Substitutions in a minibinder against a DUF5004 protein

A phenylalanine on a strand is the most distinctive residue of this site on the DUF5004 domain-containing protein from Cytophagia. The site also takes in a second phenylalanine, isoleucines, and polar residues in loops and a helix.

The target sequence, possibly one domain of the protein: MKKLTTLLLICSVWLFSNCNKPNKDDPAAQAQTTIEALINNPWKIDRITDVSGNVINTNSLPTESRAMFGVDIQFNEDKTVRAIDPTSKLVVNGGSWDFLDNQQTLDIDVSQLKGKFPIVKLERSRMVLRNKIMFQGIGFDVNLELVPSL

The starting design, a helical minibinder of 63 residues: SSNLSDDDFELFKIPATQMAKEIKEKAEKGDDKEEIKKLKEKLYRFLKKNGYAHLYDYLLYSQ

The two are predicted to dock like this:
Amino acid sequence: MKKLTTLLLICSVWLFSNCNKPNKDDPAAQAQTTIEALINNPWKIDRITDVSGNVINTNSLPTESRAMFGVDIQFNEDKTVRAIDPTSKLVVNGGSWDFLDNQQTLDIDVSQLKGKFPIVKLERSRMVLRNKIMFQGIGFDVNLELVPSL
Amino acid sequence: SSNLSDDDFELFKIPATQMAKEIKEKAEKGDDKEEIKKLKEKLYRFLKKNGYAHLYDYLLYSQ
Repeated sequence: MKKLTTLLLICSVWLFSNCNKPNKDDPAAQAQTTIEALINNPWKIDRITDVSGNVINTNSLPTESRAMFGVDIQFNEDKTVRAIDPTSKLVVNGGSWDFLDNQQTLDIDVSQLKGKFPIVKLERSRMVLRNKIMFQGIGFDVNLELVPSL
Repeated sequence: SSNLSDDDFELFKIPATQMAKEIKEKAEKGDDKEEIKKLKEKLYRFLKKNGYAHLYDYLLYSQ
């Protein structure tokens, strides 16, 4: 009973050395890199910008859009998400997350941040999510710009 | 300029400028004229509702 062990040795020599990490054209490696960036640290909202990059004053936002600034958001590999008080480090809420649309959309369901957000950028140092805010029945796009919370 | 509070005006101007930008981009690409017409009407009604109808030409035809 050695065929599995033999296959592992052959695969590790060829695949482990040559295809280990960041082939941009390999969908499975790219998917794993994206997941690793998301779960690596808690995230905090750095700012909200319009689609031209102008910073939106948080005091001008609807109350429901301001709740997300009060917590850090930790995504876990098991598809859970936690909202964390940044001062006490206590978990204040839990929820779930998933990728949709071949990792083009992040589906988040926790009290402070709920929605399906097109992903503009997801890197280890910065995540940018597209969101829609309503003013007088008119929806407009904004960017939620998040950075690692340490 | 006296129709909205300072905070409401800051929030109002975002959709106004975003709609104007979308209209200009679609017009430059030669997109569907009927869609562009509908977007222009939506922008005008939004500006007029808030007392800023006079910004319509500025937003669409100013650099």

All structures and binding outcomes here were computed, with no measured affinities behind them. A script chose the substitutions, making each candidate from the current lead.

The first candidate, Asp7Thr + Asp8Phe, removed two negative charges from binder helix 1. The starting design had no reliable position on the target, so none of its residues had contacts to assign. The predicted effect on binding was negative, and the candidate could not be placed either.

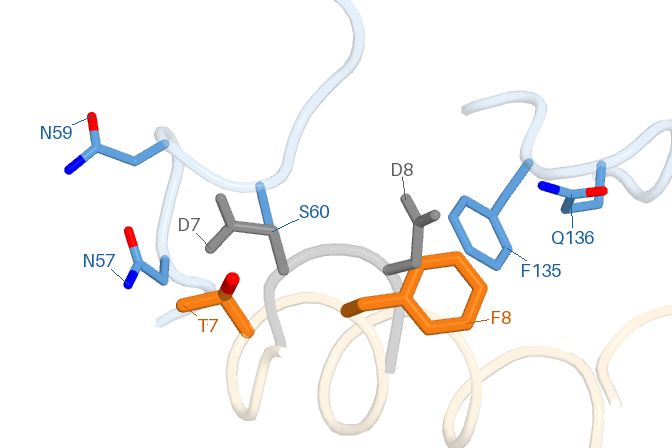
Asp7Thr + Asp8Phe near target Asn59, Ser60 and Phe135, with old side chains gray, new ones orange and target residues blue. Dashes in these pictures mark polar contacts in a single prediction; the description keeps to bonds found in a majority of the models.

Phe12Ile + Ile14Thr, also in helix 1, traded an aromatic ring for a branched chain and made position 14 smaller and more polar. It was a poorer predicted binder than the start. Losing hydrophobic surface may have mattered, but there was no dependable complex to check.

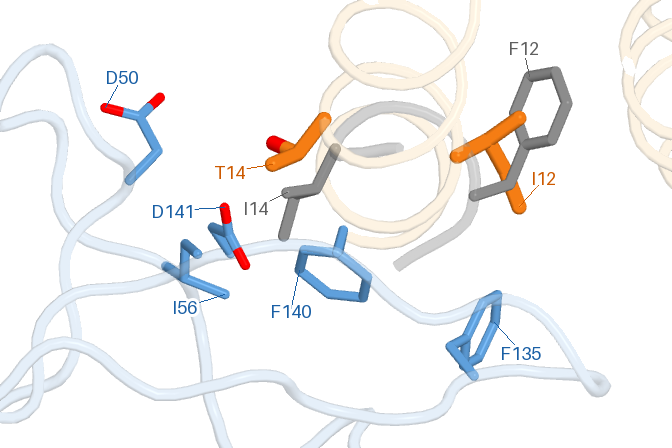
Phe12Ile + Ile14Thr, with target Ile56, Phe135 and Phe140.

Leu11Val + Phe12Tyr shortened one helix 1 side chain and added a hydroxyl to the next. This was predicted to impair binding, and the placement remained uncertain.

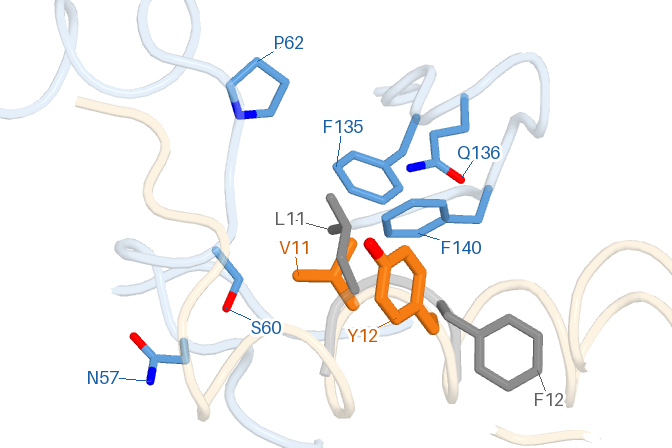
Leu11Val + Phe12Tyr, with target Ser60, Phe135 and Phe140.

Asp8Thr + Leu11Tyr removed a charge and put a large polar ring one helical turn along. The candidate was less likely to bind, by the model, and offered no trustworthy contacts to explain why.

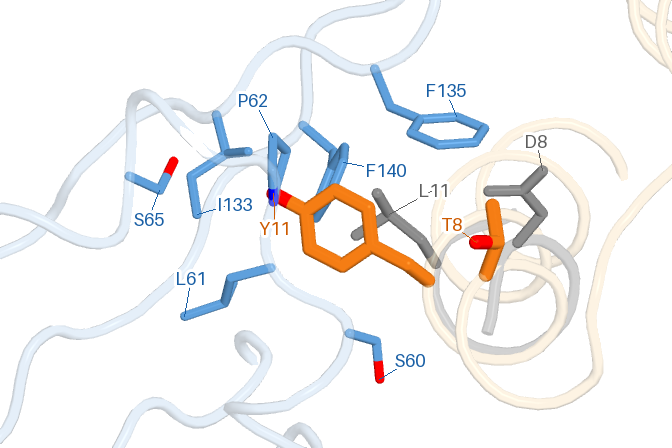
Asp8Thr + Leu11Tyr, with target Ser60, Leu61, Phe135 and Phe140.

Pro15Asp + Phe46Leu replaced a proline within helix 1 by an acid, and a ring in helix 2 by a smaller aliphatic chain. The pair was expected to reduce affinity. No convincing binding mode emerged.

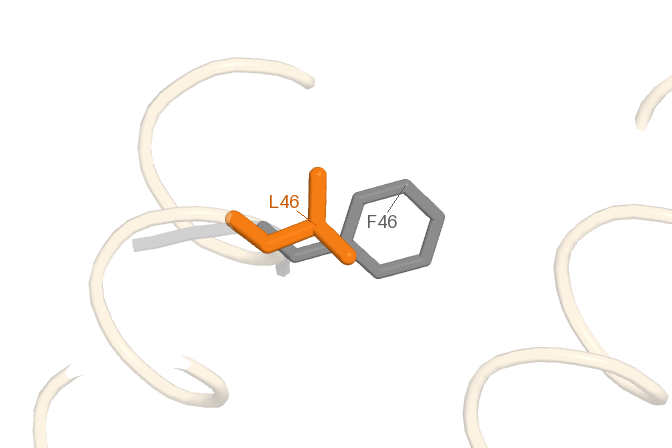
Phe46Leu, with the old binder laid onto the new pose and no target residue near enough to draw.

Leu11Tyr + Lys21Gln tried the tyrosine again, now with the loss of a positive charge farther along helix 1. The predicted effect was negative, with the complex still unresolved. Both Tyr11 candidates had lost ground, though neither tested it alone.

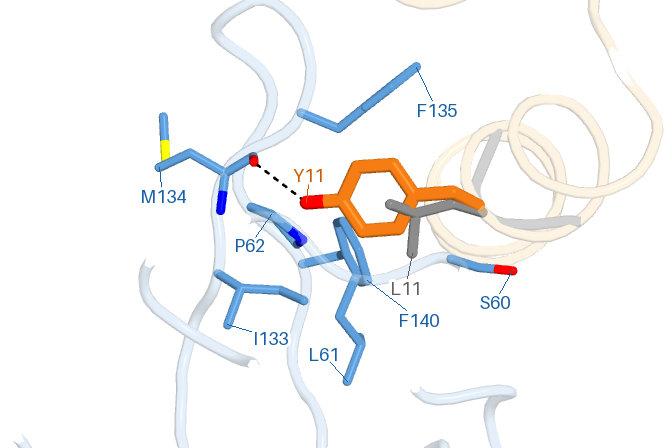
Leu11Tyr near target Ser60, Phe135 and Phe140, with the old binder laid onto the new pose.

Phe12Ile + Lys49Phe took a ring out of helix 1 and put one into helix 2 in place of a lysine. This was a poorer predicted binder, again without a settled position. As the second setback involving Ile12, it hinted that the original ring was useful.

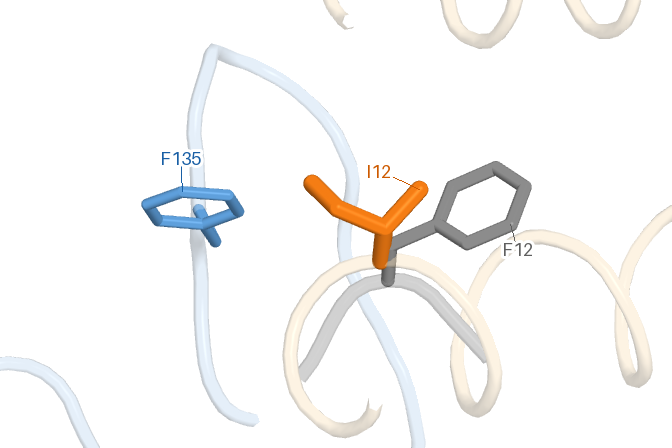
Phe12Ile, with target Phe135.

Gln18Arg + Lys42Ile added a positive charge to helix 1 and removed one from helix 2. By the model, it was less likely to bind. Its geometry was too uncertain to supply a reason, and the starting design remained the current lead.

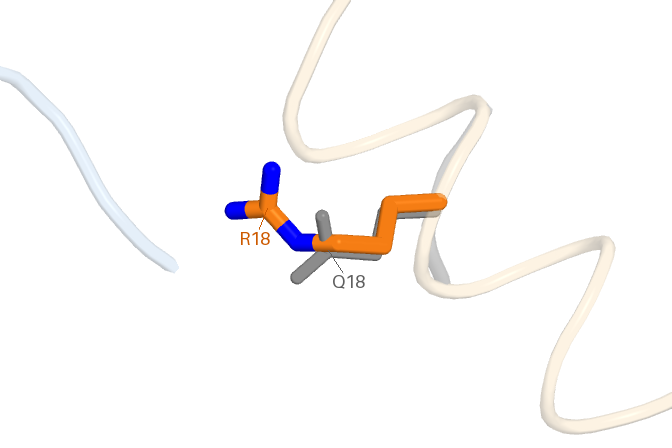
Gln18Arg, with the old binder superposed on the new pose and no target residue within drawing range.

Pro15Ala + Lys42Arg put a small nonpolar residue in place of the helix 1 proline and kept the helix 2 charge, now on a guanidinium group. It was predicted to improve binding greatly and became the current lead. The binder now took up a well-defined position. Its Ala15 lay against target Phe140, while Arg42 rested on target Ile138 and hydrogen-bonded to the backbone of target Gly137.

Proline lacks the amide hydrogen that a regular helix needs, so alanine may have steadied helix 1 while offering the target ring a methyl group. Aspartate had also removed the proline, but its charge would suit that ring poorly. Arginine can both reach a backbone carbonyl and cover a nonpolar side chain, whereas the isoleucine tried earlier has no side-chain donor. These are inferences, and the gain belongs to the pair.

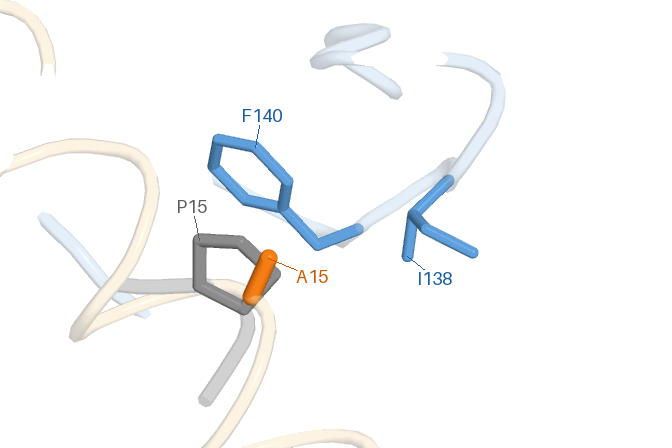
Pro15Ala, with target Ile138 and Phe140.

Leu4Thr + Asn50His altered two binder residues near target Gln136. Leu4, in a loop, only grazed it, while Asn50 in helix 2 made a hydrogen bond to it. The candidate was far less likely to bind, by the model, and could no longer be placed reliably. Loss of the asparagine's bond seems the likelier cause, since a histidine ring presents its donor and acceptor differently, but Thr4 cannot be excluded.

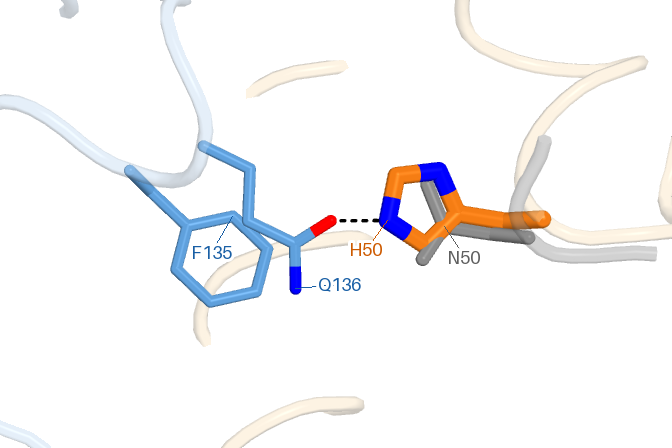
Asn50His, with target Phe135 and Gln136.

Asp8Glu + Leu11Phe enlarged two helix 1 residues. Asp8 had leaned on target Phe135, and Leu11 had sat among target Ser60, Phe135 and Phe140. The predicted effect was strongly negative. Glu8 still met Phe135, and Phe11 kept the leucine's partners while also reaching target Ile56 and Leu61, but binder Asp7 lost its hydrogen bond to target Ser60. The larger ring may have wedged the helix out of position, so that touching more of the target meant fitting it less well.

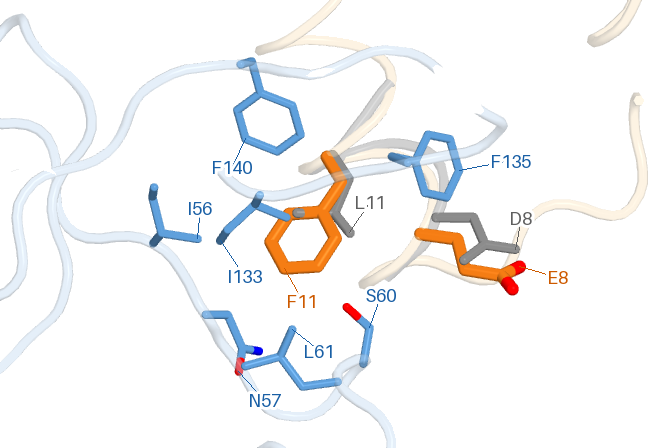
Asp8Glu + Leu11Phe, with target Ile56, Ser60, Leu61, Phe135 and Phe140.

Asp7His + Met19Leu changed both ends of the contact face of helix 1. Asp7 had touched target Asn59 and Ser60, hydrogen-bonding to the serine, and Met19 had rested on target Ile138. This candidate was expected to enhance affinity and became the current lead, carrying Ala15 and Arg42 with it.

His7 preserved the aspartate's contacts, including the hydrogen bond, and Leu19 stayed on Ile138. Binder Ala15 now reached target Ile138 as well. Leucine, less flexible than methionine, may have seated the helix more snugly, and histidine may have served the serine without the cost of partly burying a charge. Neither substitution was tested separately.

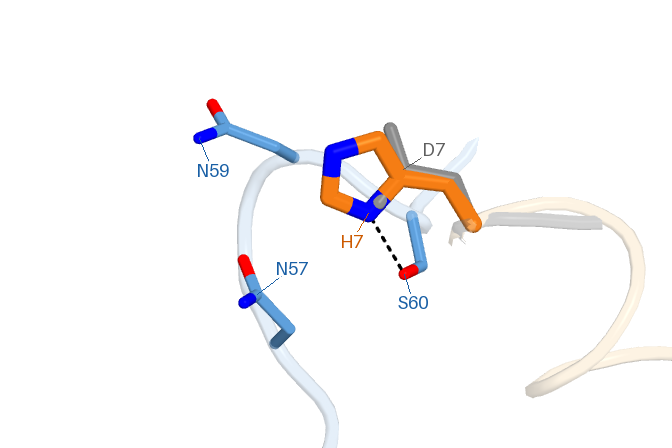
Asp7His, with target Asn57, Asn59 and Ser60.

Asp8Glu + Asp57Asn lengthened the acid lying against target Phe135 and neutralized a helix 3 residue that had no persistent contact with the target. Predicted binding was essentially unchanged, and the current lead was kept. Glu8 met Phe135 as the aspartate had. Its apparent harmlessness here points to Phe11 as the cause of the earlier large loss, although the background differed.

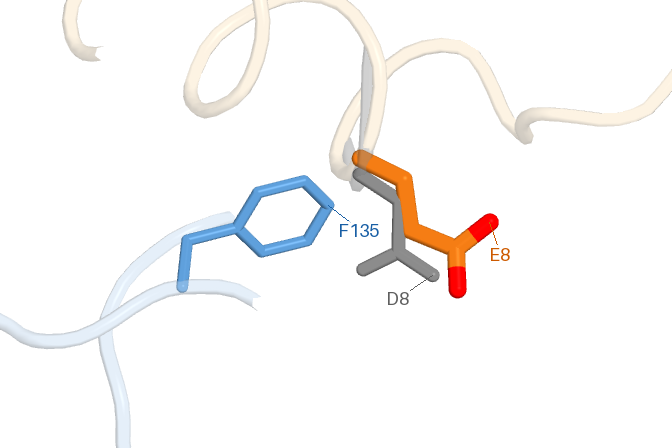
Asp8Glu, with target Phe135.

Leu11Val + Leu19Gln shortened the leucine among target Ser60, Phe135 and Phe140, and put an amide in place of the one on target Ile138. The result was a far poorer predicted binder. Both new residues kept those partners, but contacts gave way elsewhere: binder Glu10 left target Ile56, Ala15 left target Ile138, and Arg42 lost its bond to the backbone of target Gly137. Valine is shorter and less suited to a helix, and glutamine is a polar partner for isoleucine, so either could have loosened the whole interface.

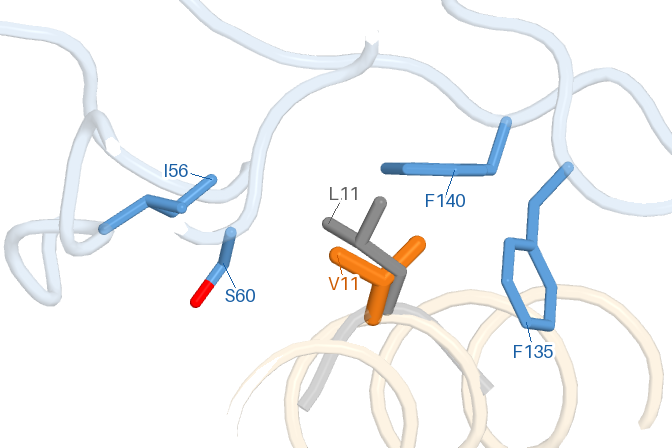
Leu11Val, with target Ile56, Ser60, Phe135 and Phe140.

Phe12Tyr + Ala15Leu added bulk where Phe12 had met target Phe135 and Ala15 had tucked against target Ile138 and Phe140. It was predicted to impair binding severely, and the defined binding mode disappeared. Leucine probably needed more room than the close approach at position 15 allowed. Tyr12 had also appeared in an earlier losing candidate, however, so its hydroxyl may share the blame.

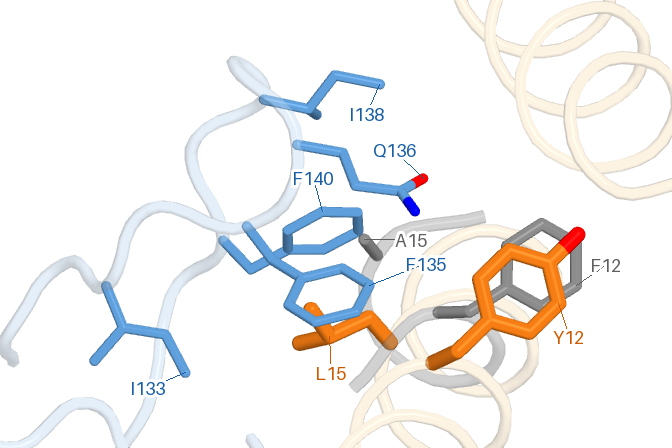
Phe12Tyr + Ala15Leu, with target Phe135, Ile138 and Phe140.

His7Leu + Ile14Val replaced the histidine bonded to target Ser60 and trimmed the isoleucine that spanned target Ile56 and Phe140. The pair was expected to reduce affinity sharply. Leu7 still touched target Asn59 and Ser60 but could not make the hydrogen bond, and Val14 held Phe140 while falling short of Ile56. Each removed a link to the same side of the site, and both plausibly contributed.

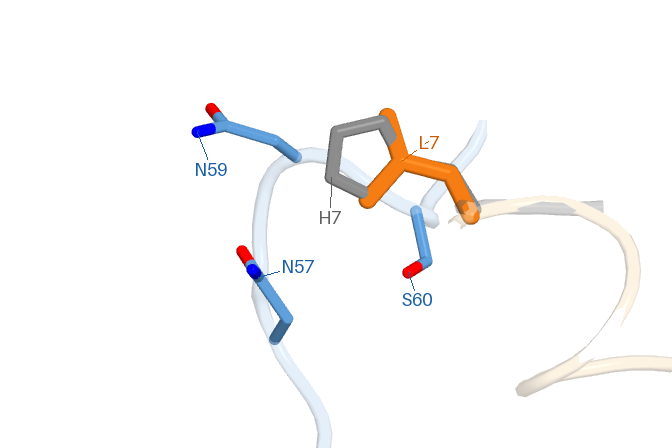
His7Leu, with target Asn57, Asn59 and Ser60.

The best design overall was Asp7His + Pro15Ala + Met19Leu + Lys42Arg, a far better predicted binder than the start, with a confidently modelled interface.

Its sequence: SSNLSDHDFELFKIAATQLAKEIKEKAEKGDDKEEIKKLKERLYRFLKKNGYAHLYDYLLYSQ

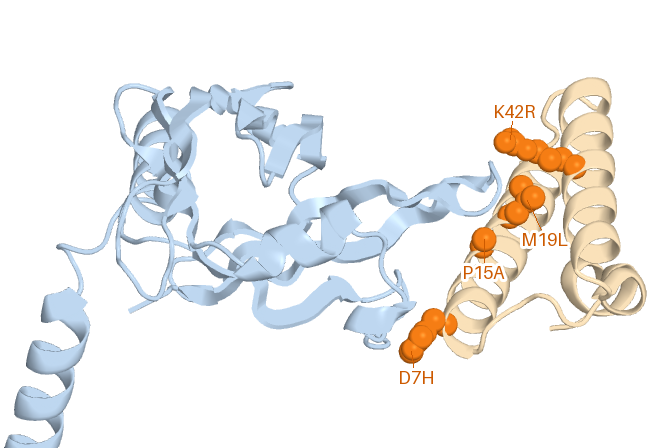
The whole final complex, with the target pale blue, the binder pale orange and side chains that differ from the start as orange spheres.

The predictions favor a closely fitted nonpolar face on binder helix 1, laid across target Phe135, Ile138 and Phe140. That means leucine at 11 against both rings, phenylalanine at 12 on Phe135, isoleucine at 14 bridging Phe140 and target Ile56, a small alanine at 15, and leucine at 19 on Ile138. Binder Phe46 extends the face from helix 2, touching target Phe135, Gln136 and Ile138.

Around this core, they favor side chains that can hydrogen-bond: His7 to target Ser60, Arg42 to the backbone of target Gly137, and Asn50 to target Gln136. In the final model, binder Glu10 also bonded to target Ser60 and the Asn57 backbone, and binder Gln18 to the backbone of target Asp141. Binder positions 8 and 57 appeared to tolerate conservative changes.

Because substitutions came in pairs, the cautions for single positions are inferred. The predictions argue against an aromatic ring or valine at binder position 11, isoleucine or tyrosine at 12, a shorter chain at 14, proline, an acid or bulk at 15, a polar residue at 19, and anything that gives up the hydrogen bonds at 7, 42 or 50.